Shaping a minibinder against a Bacillales transglycosylase

The starting design is a 78-residue, three-helix minibinder that lies across both strands and helices of its target, a transglycosylase from Bacillales.

Target sequence: MKTTCDAGCKKVFTITKFKTKKVKSGIEKTFFRCTHCKYEYVAYYSSAETLKLQKEMRQLHAKMRTGDINNLLKEEALLKAKVKQSMDDARRIAEG

Starting binder: MNDFWWLRARLSSLISGLASSGKRSKAVDKILKKLEKLLKKFEKKFEKGEMTVKDFEKFDKKIDKALEELAKIIKKNN

Computed backbone of the complex, before any changes:
């Protein structure tokens, strides 16, 4: 996937590698860098709860192979809200 | 930009899940096509550097509306 280095050199670069680094107790950032000027872009922050919920979401989508789609869609909406809240919480802690 | 990577990952995972369903009806196929088009548009807009917070919210709402439409169609057909 390509993007423009909006905060740095303004050149287009390809996103190929994501790195993860602990930024505070229990909080990680996942990020990539511009290949030209090395400016760091944070893709997201996550906690252990975030990673657990994201795994649950992938498992829920996999259940669509054999499960009741209507019930699984209801669960997906609830889990989406939980994932979003956990990511917002992690970002607030990381940036606070 | 905040949740772009999460939304992309969620949408891609959702598309894969729906595509693998053993009970793929015309309703599932219709919504699957809509979601695939949304993913392509979402990625193209991001690659152009044109993704704003409002754009992200619009894509997020469009995904939710497509899923609500699917749920209504399945419930009506039961």
């Amino acid at each position: 996937m390509k993007t423009t280095c909006d905060a740095g050199c303004k050149k287009v670069f390809t996103i190929t590698k994501f790195k993860t680094k602990k930024v505070k107790s229990g909080i990680e950032k996942t990020f990539f860098r511009c290949t030209h000027c090395k400016y760091e872009y944070v893709a997201y922050y996550s906690s252990a709860e975030t990673l657990k919920l994201q795994k649950e979401m992938r498992q829920l989508h996999a259940k669509m192979r054999t499960g009741d789609i209507n019930n699984l869609l209801k669960e997906e909406a609830l889990l989406k809200a939980k994932v979003k809240q956990s990511m917002d919480d992690a970002r607030r802690i990381a940036e606070g | 930009m905040n949740d772009f990577w999460w939304l992309r990952a969620r949408l891609s995972s959702l598309i894969s899940g729906l595509a693998s369903s053993g009970k793929r009806s015309k309703a599932v196929d219709k919504i699957l096509k809509k979601l695939e088009k949304l993913l392509k548009k979402f990625e193209k807009k991001f690659e152009k550097g044109e993704m704003t917070v409002k754009d992200f919210e619009k894509f997020d709402k469009k995904i939710d509306k497509a899923l609500e439409e699917l749920a209504k169609i399945i419930k009506k057909n039961n």

Binder helix 1 supplies most of the interface. Its W5 sits among target F18, F32, A43 and Y44, its W6 rests against target M57, V83 and M87, and its R10 pairs with target E76. Helix 2 meets the target's N-terminus. Helix 3 offers D60 and D64 to target K80, and nonpolar side chains to target I69 and L73.

All structures and effects here are computed predictions, untested by experiment. Every mutation is in the binder, and each mutant is built on and compared with the best design so far, the reference.

The predicted binding outlook for E50P is strongly positive. The loop glutamate has no stable target contact, and proline only grazes target D6. The gains lie elsewhere: binder M1 settles on target A43 and binder N2 hydrogen-bonds to the backbone of target A43 and Y45, although binder W5 leaves target F32. Proline restricts the backbone, so it may help indirectly by positioning the helices. This mutant becomes the reference.

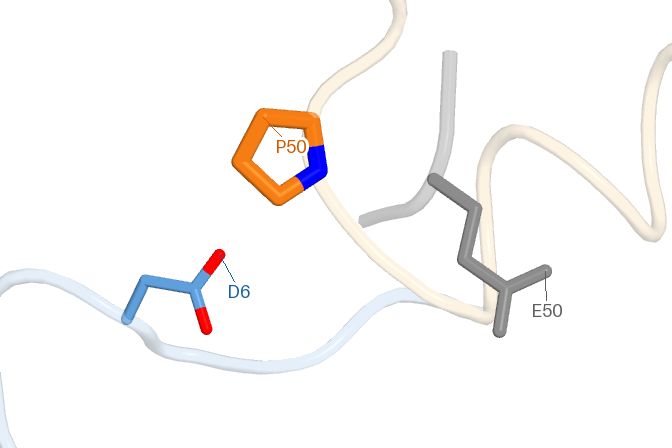
E50P near target D6, with the old binder overlaid on the new pose, the old side chain gray, the new one orange and the target residue blue. The close-ups each come from a single predicted structure, whose polar contacts are dashed; the discussion ignores those that don't recur across predictions.

With L67H, the binder is predicted to hold the target far less tightly. This helix 3 leucine lies against target L73, whereas the mutant cannot be placed reliably. A polar ring plausibly suits that greasy surface poorly. Leucine stays.

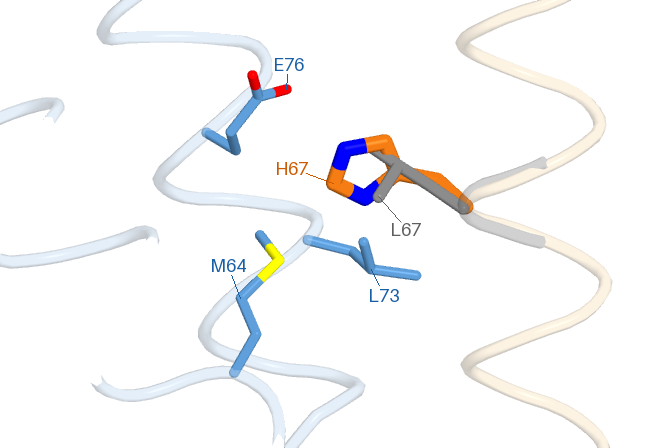
L67H overlaid on the earlier pose, beside target M64, L73 and E76.

The N2Q + A9F + G17E mutant is expected to bind better. All three positions lie in helix 1. Glutamine keeps asparagine's hydrogen bonds to the target backbone, adds one to target D88 and reaches target R91. Phenylalanine covers target Q54, M57 and R58, where alanine makes no lasting contact. Glutamate lies along target R58, H61 and A62, a surface that glycine hardly reaches. Longer side chains seem to fill unused space, but no single mutation can take the credit. All three are carried forward.

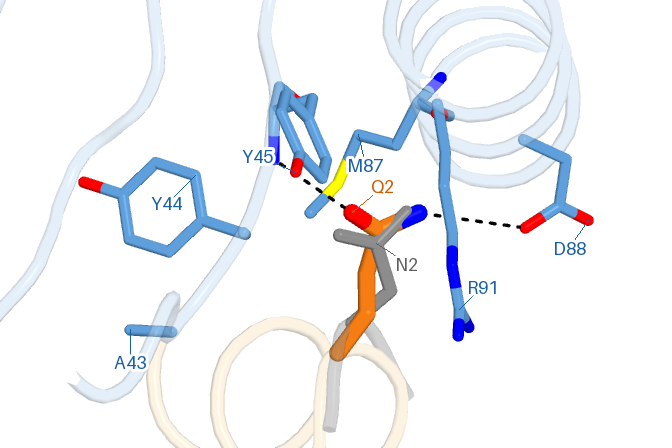
N2Q among target A43, Y44, Y45, M87, D88 and R91.

The D60L mutant is modelled as engaging the target much less strongly than the reference does. The helix 3 aspartate forms a salt bridge with target K80, while leucine finds no steady partner. Losing that charge pair is the likely cost, and aspartate is retained.

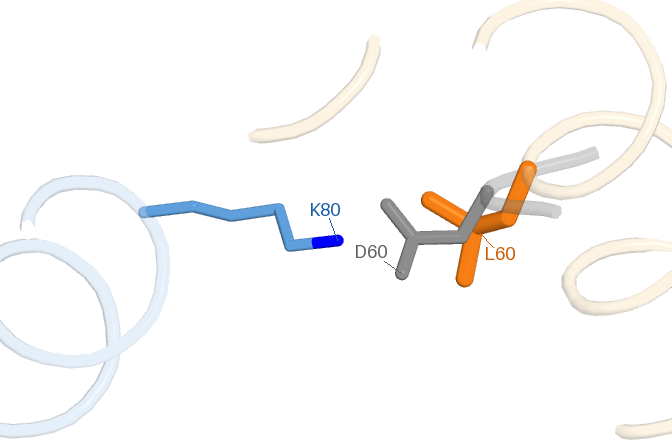
D60L beside target K80.

The computed interaction of the R24E mutant keeps about the strength of the reference. The loop arginine only brushes target R65, and glutamate forms no salt bridge to it. Reversing a charge seems to achieve little this far toward the edge. The reference is unchanged.

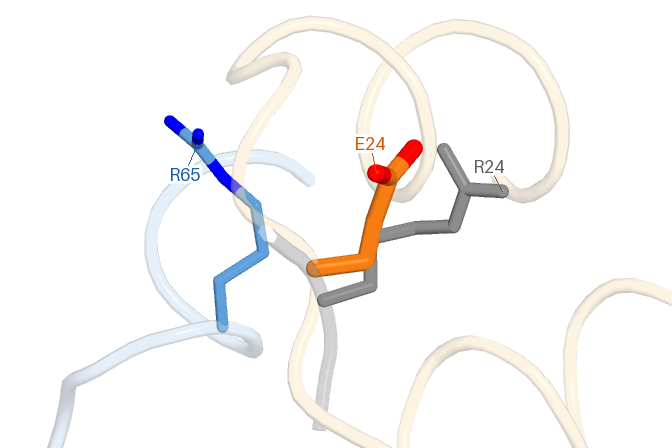
R24E near target R65.

For A71L, the predicted binding outlook is positive. In helix 3, alanine reaches only target I69, whereas leucine spans target I69, L72 and L73, probably covering this hydrophobic patch more fully. Elsewhere, binder L14 gains target M64 and binder E17 forms a salt bridge with target R65. A71L joins the reference.

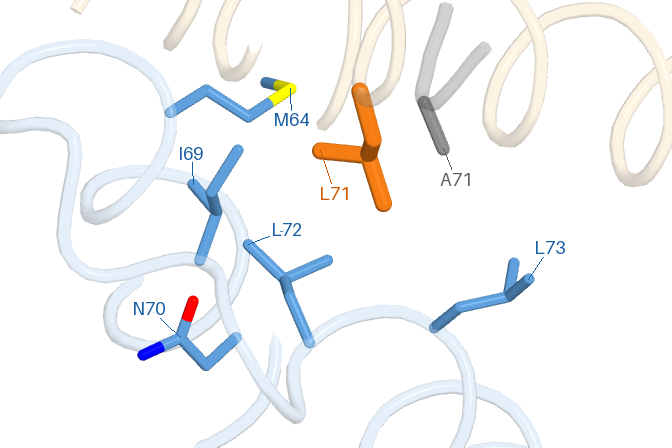
A71L with target M64, I69, N70, L72 and L73.

With W5F + R8E + L67D, the modelled binder appears to bind far less tightly. In the reference, binder W5 fits against target M1, F18, A43 and Y44, binder R8 skims target M1, and binder L67 meets target L72, L73 and E76. The mutant has no dependable placement. Shrinking the aromatic ring and bringing an acid near target E76 could both hurt, but the effects cannot be separated. None is kept.

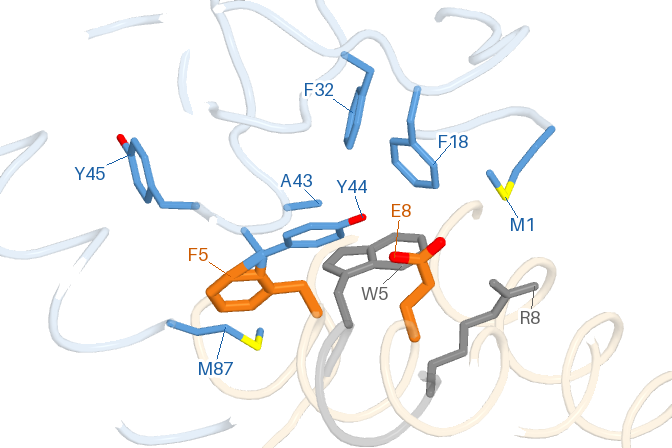
W5F + R8E with target residues including M1, F18, F32, A43 and Y44.

The Q2W mutant is expected to bind worse. Glutamine, at the start of helix 1, hydrogen-bonds to target D88 and the backbone of target Y45 and M87. Tryptophan gives these up and merely grazes target K84, and neighboring binder D3 loses its salt bridge to that lysine. Bulk is apparently no substitute for a well-placed amide, so glutamine remains.

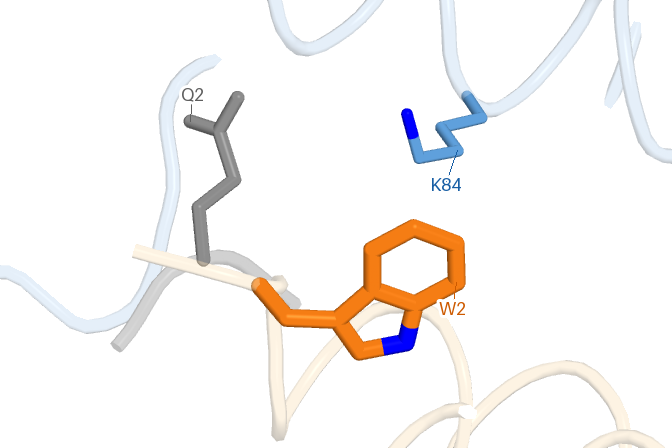
Q2W near target K84, with the old binder overlaid on the new pose.

The K75Y mutant is predicted to engage the target about as strongly as the reference does. Near the end of helix 3, lysine makes only glancing contact with target I69, and tyrosine does likewise with target I69 and N70. Presumably neither buries enough surface to matter. The mutation is not adopted.

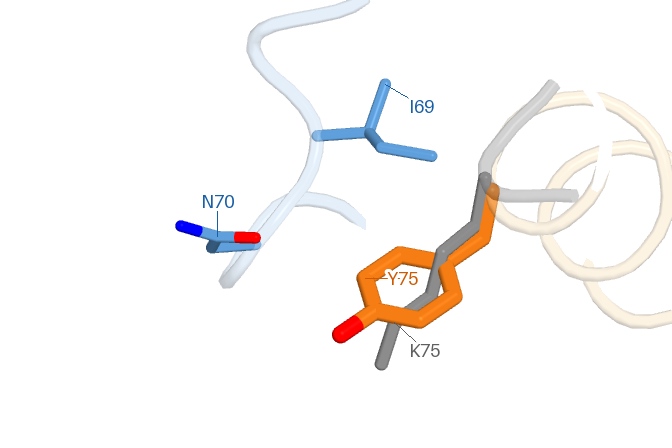
K75Y beside target I69 and N70.

The computed interaction of the W6T + E43Y + D60W mutant loses much strength against the reference. Beforehand, binder W6 nestles among target M57, K80, V83 and M87, binder E43 in helix 2 touches target M1, and binder D60 pairs with target K80. No trustworthy bound structure emerges afterward. Removing both a large hydrophobic anchor and a salt bridge could explain the loss, though each mutation's share is unknown. The reference stands.

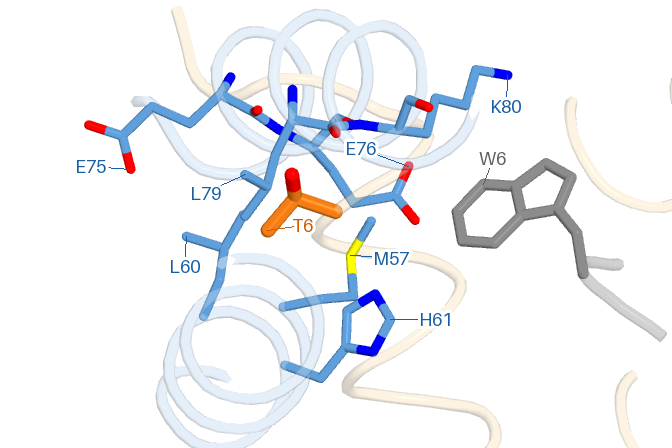
W6T overlaid on the earlier pose, with target residues including M57, H61, E76 and K80.

The predicted binding outlook for R10Y is strongly negative. The helix 1 arginine forms a salt bridge with target E76, despite lying near the positive target K80. Tyrosine hydrogen-bonds to that glutamate and presses against target M57, H61 and K80, while binder W5 loses target Y44 and binder F9 loses target Q54. The broader packing seemingly cannot repay the lost charge pair and these shifts. Arginine stays.

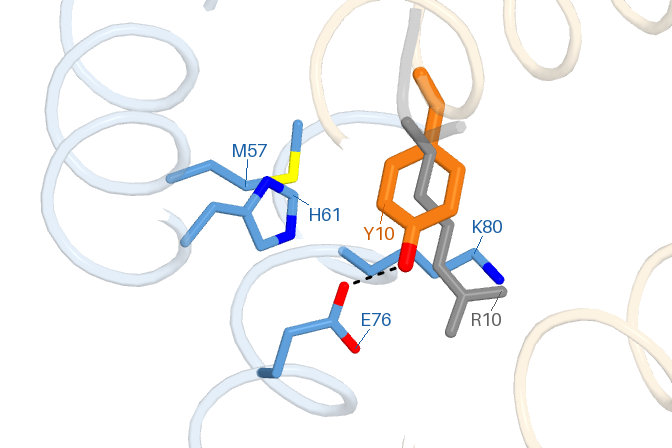
R10Y among target M57, H61, E76 and K80.

With S21Q, the binder is predicted to bind about as tightly. From the loop after helix 1, both serine and glutamine lean on target R65, so the extra length finds no new partner. Serine is kept.

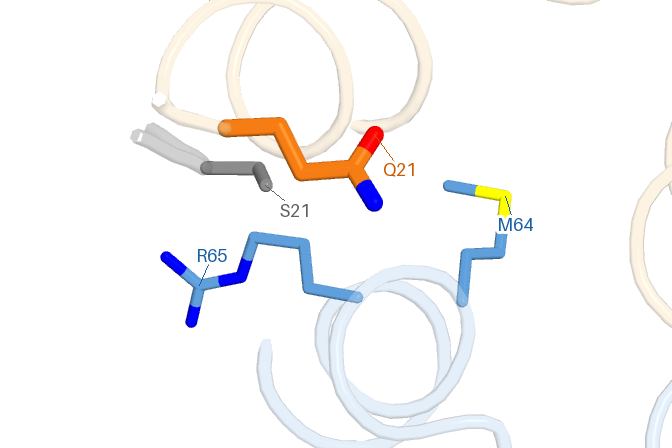
S21Q beside target M64 and R65.

The L67E mutant is expected to bind worse. Leucine's packing against target L72, L73 and E76 gives way to contact with target M64, and the new carboxylate sits close to target E76. Charge repulsion and lost hydrophobic contact are both plausible causes. Together with L67H, this suggests that the site prefers a nonpolar side chain, and the reference keeps it.

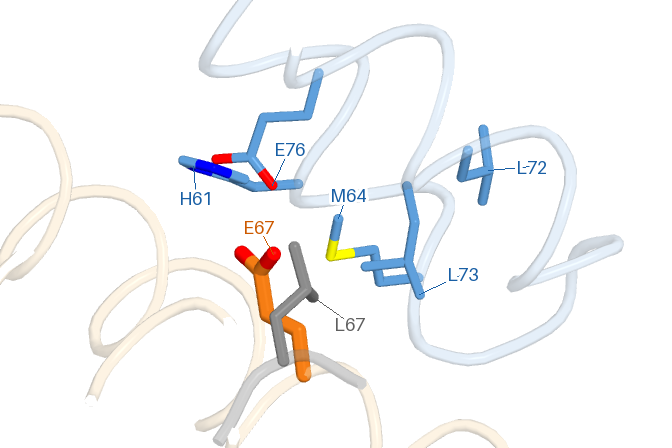
L67E with target H61, M64, L72, L73 and E76.

The M1L mutant is modelled as engaging the target far less strongly than the reference does. At the binder's N-terminus, methionine and leucine both rest on target F32 and A43, and binder W6 even gains target K84. The contacts do not explain this result. Methionine remains.

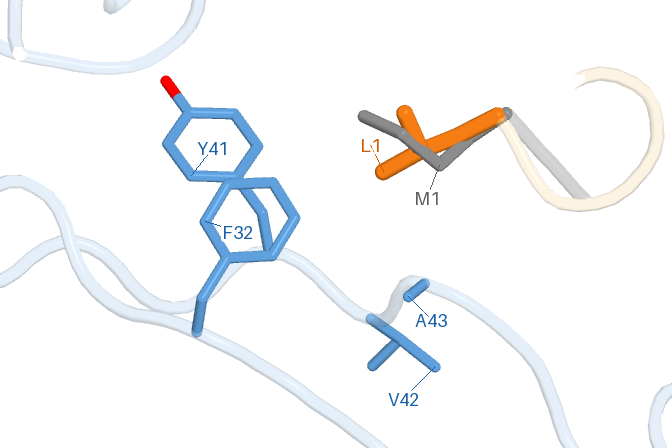
M1L beside target F32, Y41, V42 and A43.

The computed interaction of the L14V mutant loses strength against the reference. From helix 1, leucine touches target H61 and M64, while valine reaches only the histidine. Binder L18 also leaves target M64, and binder L67 shifts toward it from target L72 and L73. Valine is probably too short here, and its branching is less favorable in a helix. Leucine is retained.

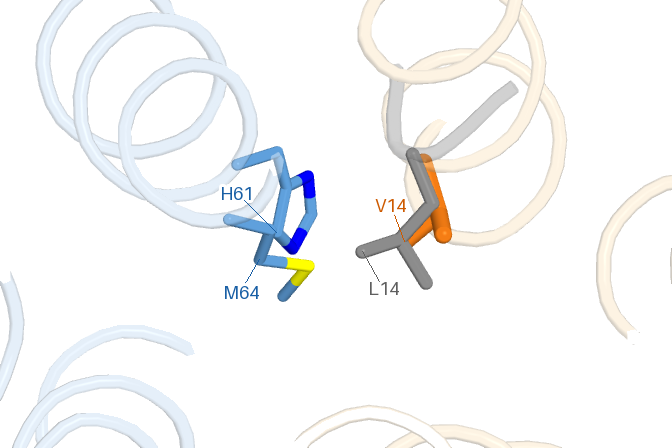
L14V beside target H61 and M64.

For E17D + E43D + L71I, the predicted binding outlook is strongly negative. In the reference, binder E17 pairs with target R65, binder E43 touches target M1, and binder L71 covers target I69, L72 and L73. The mutant's position on the target is uncertain. Each change looks conservative, yet aspartate shortens the reach and isoleucine moves the branch toward the backbone. Any of them could contribute, and none is carried forward.

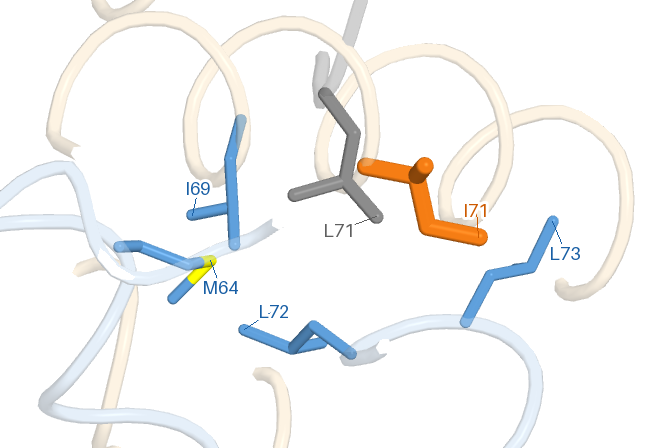
L71I overlaid on the earlier pose, with target M64, I69, L72 and L73.

The best design overall is N2Q + A9F + G17E + E50P + A71L, predicted to bind far better than the start.

Final binder: MQDFWWLRFRLSSLISELASSGKRSKAVDKILKKLEKLLKKFEKKFEKGPMTVKDFEKFDKKIDKALEELLKIIKKNN

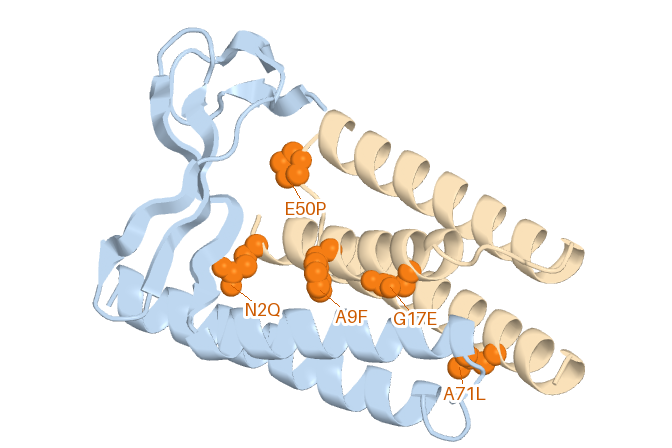
The final complex, with the target pale blue, the binder pale orange and side chains that differ from the start as orange spheres.

The predictions favor a binder whose helix 1 carries the interface. That means a hydrogen-bonding amide at position 2, aromatic rings at 5, 6 and 9, and leucine at 14 reaching target M64, although the aromatics were changed only in combinations. Helix 3 does best with leucines at 67 and 71 over the patch formed by target I69, L72 and L73. Around this packing, the favored charges are complementary: binder R10 with target E76, binder D60 with target K80 and, less certainly, binder E17 with target R65. Methionine at binder position 1 and proline at 50 are also preferred, for reasons their own contacts leave unclear.

The predictions argue against trading salt bridges for bulk, placing tryptophan at binder position 2, shortening 14, or making 67 polar or charged. The changes tried at the binder's peripheral positions 21, 24 and 75 make little difference.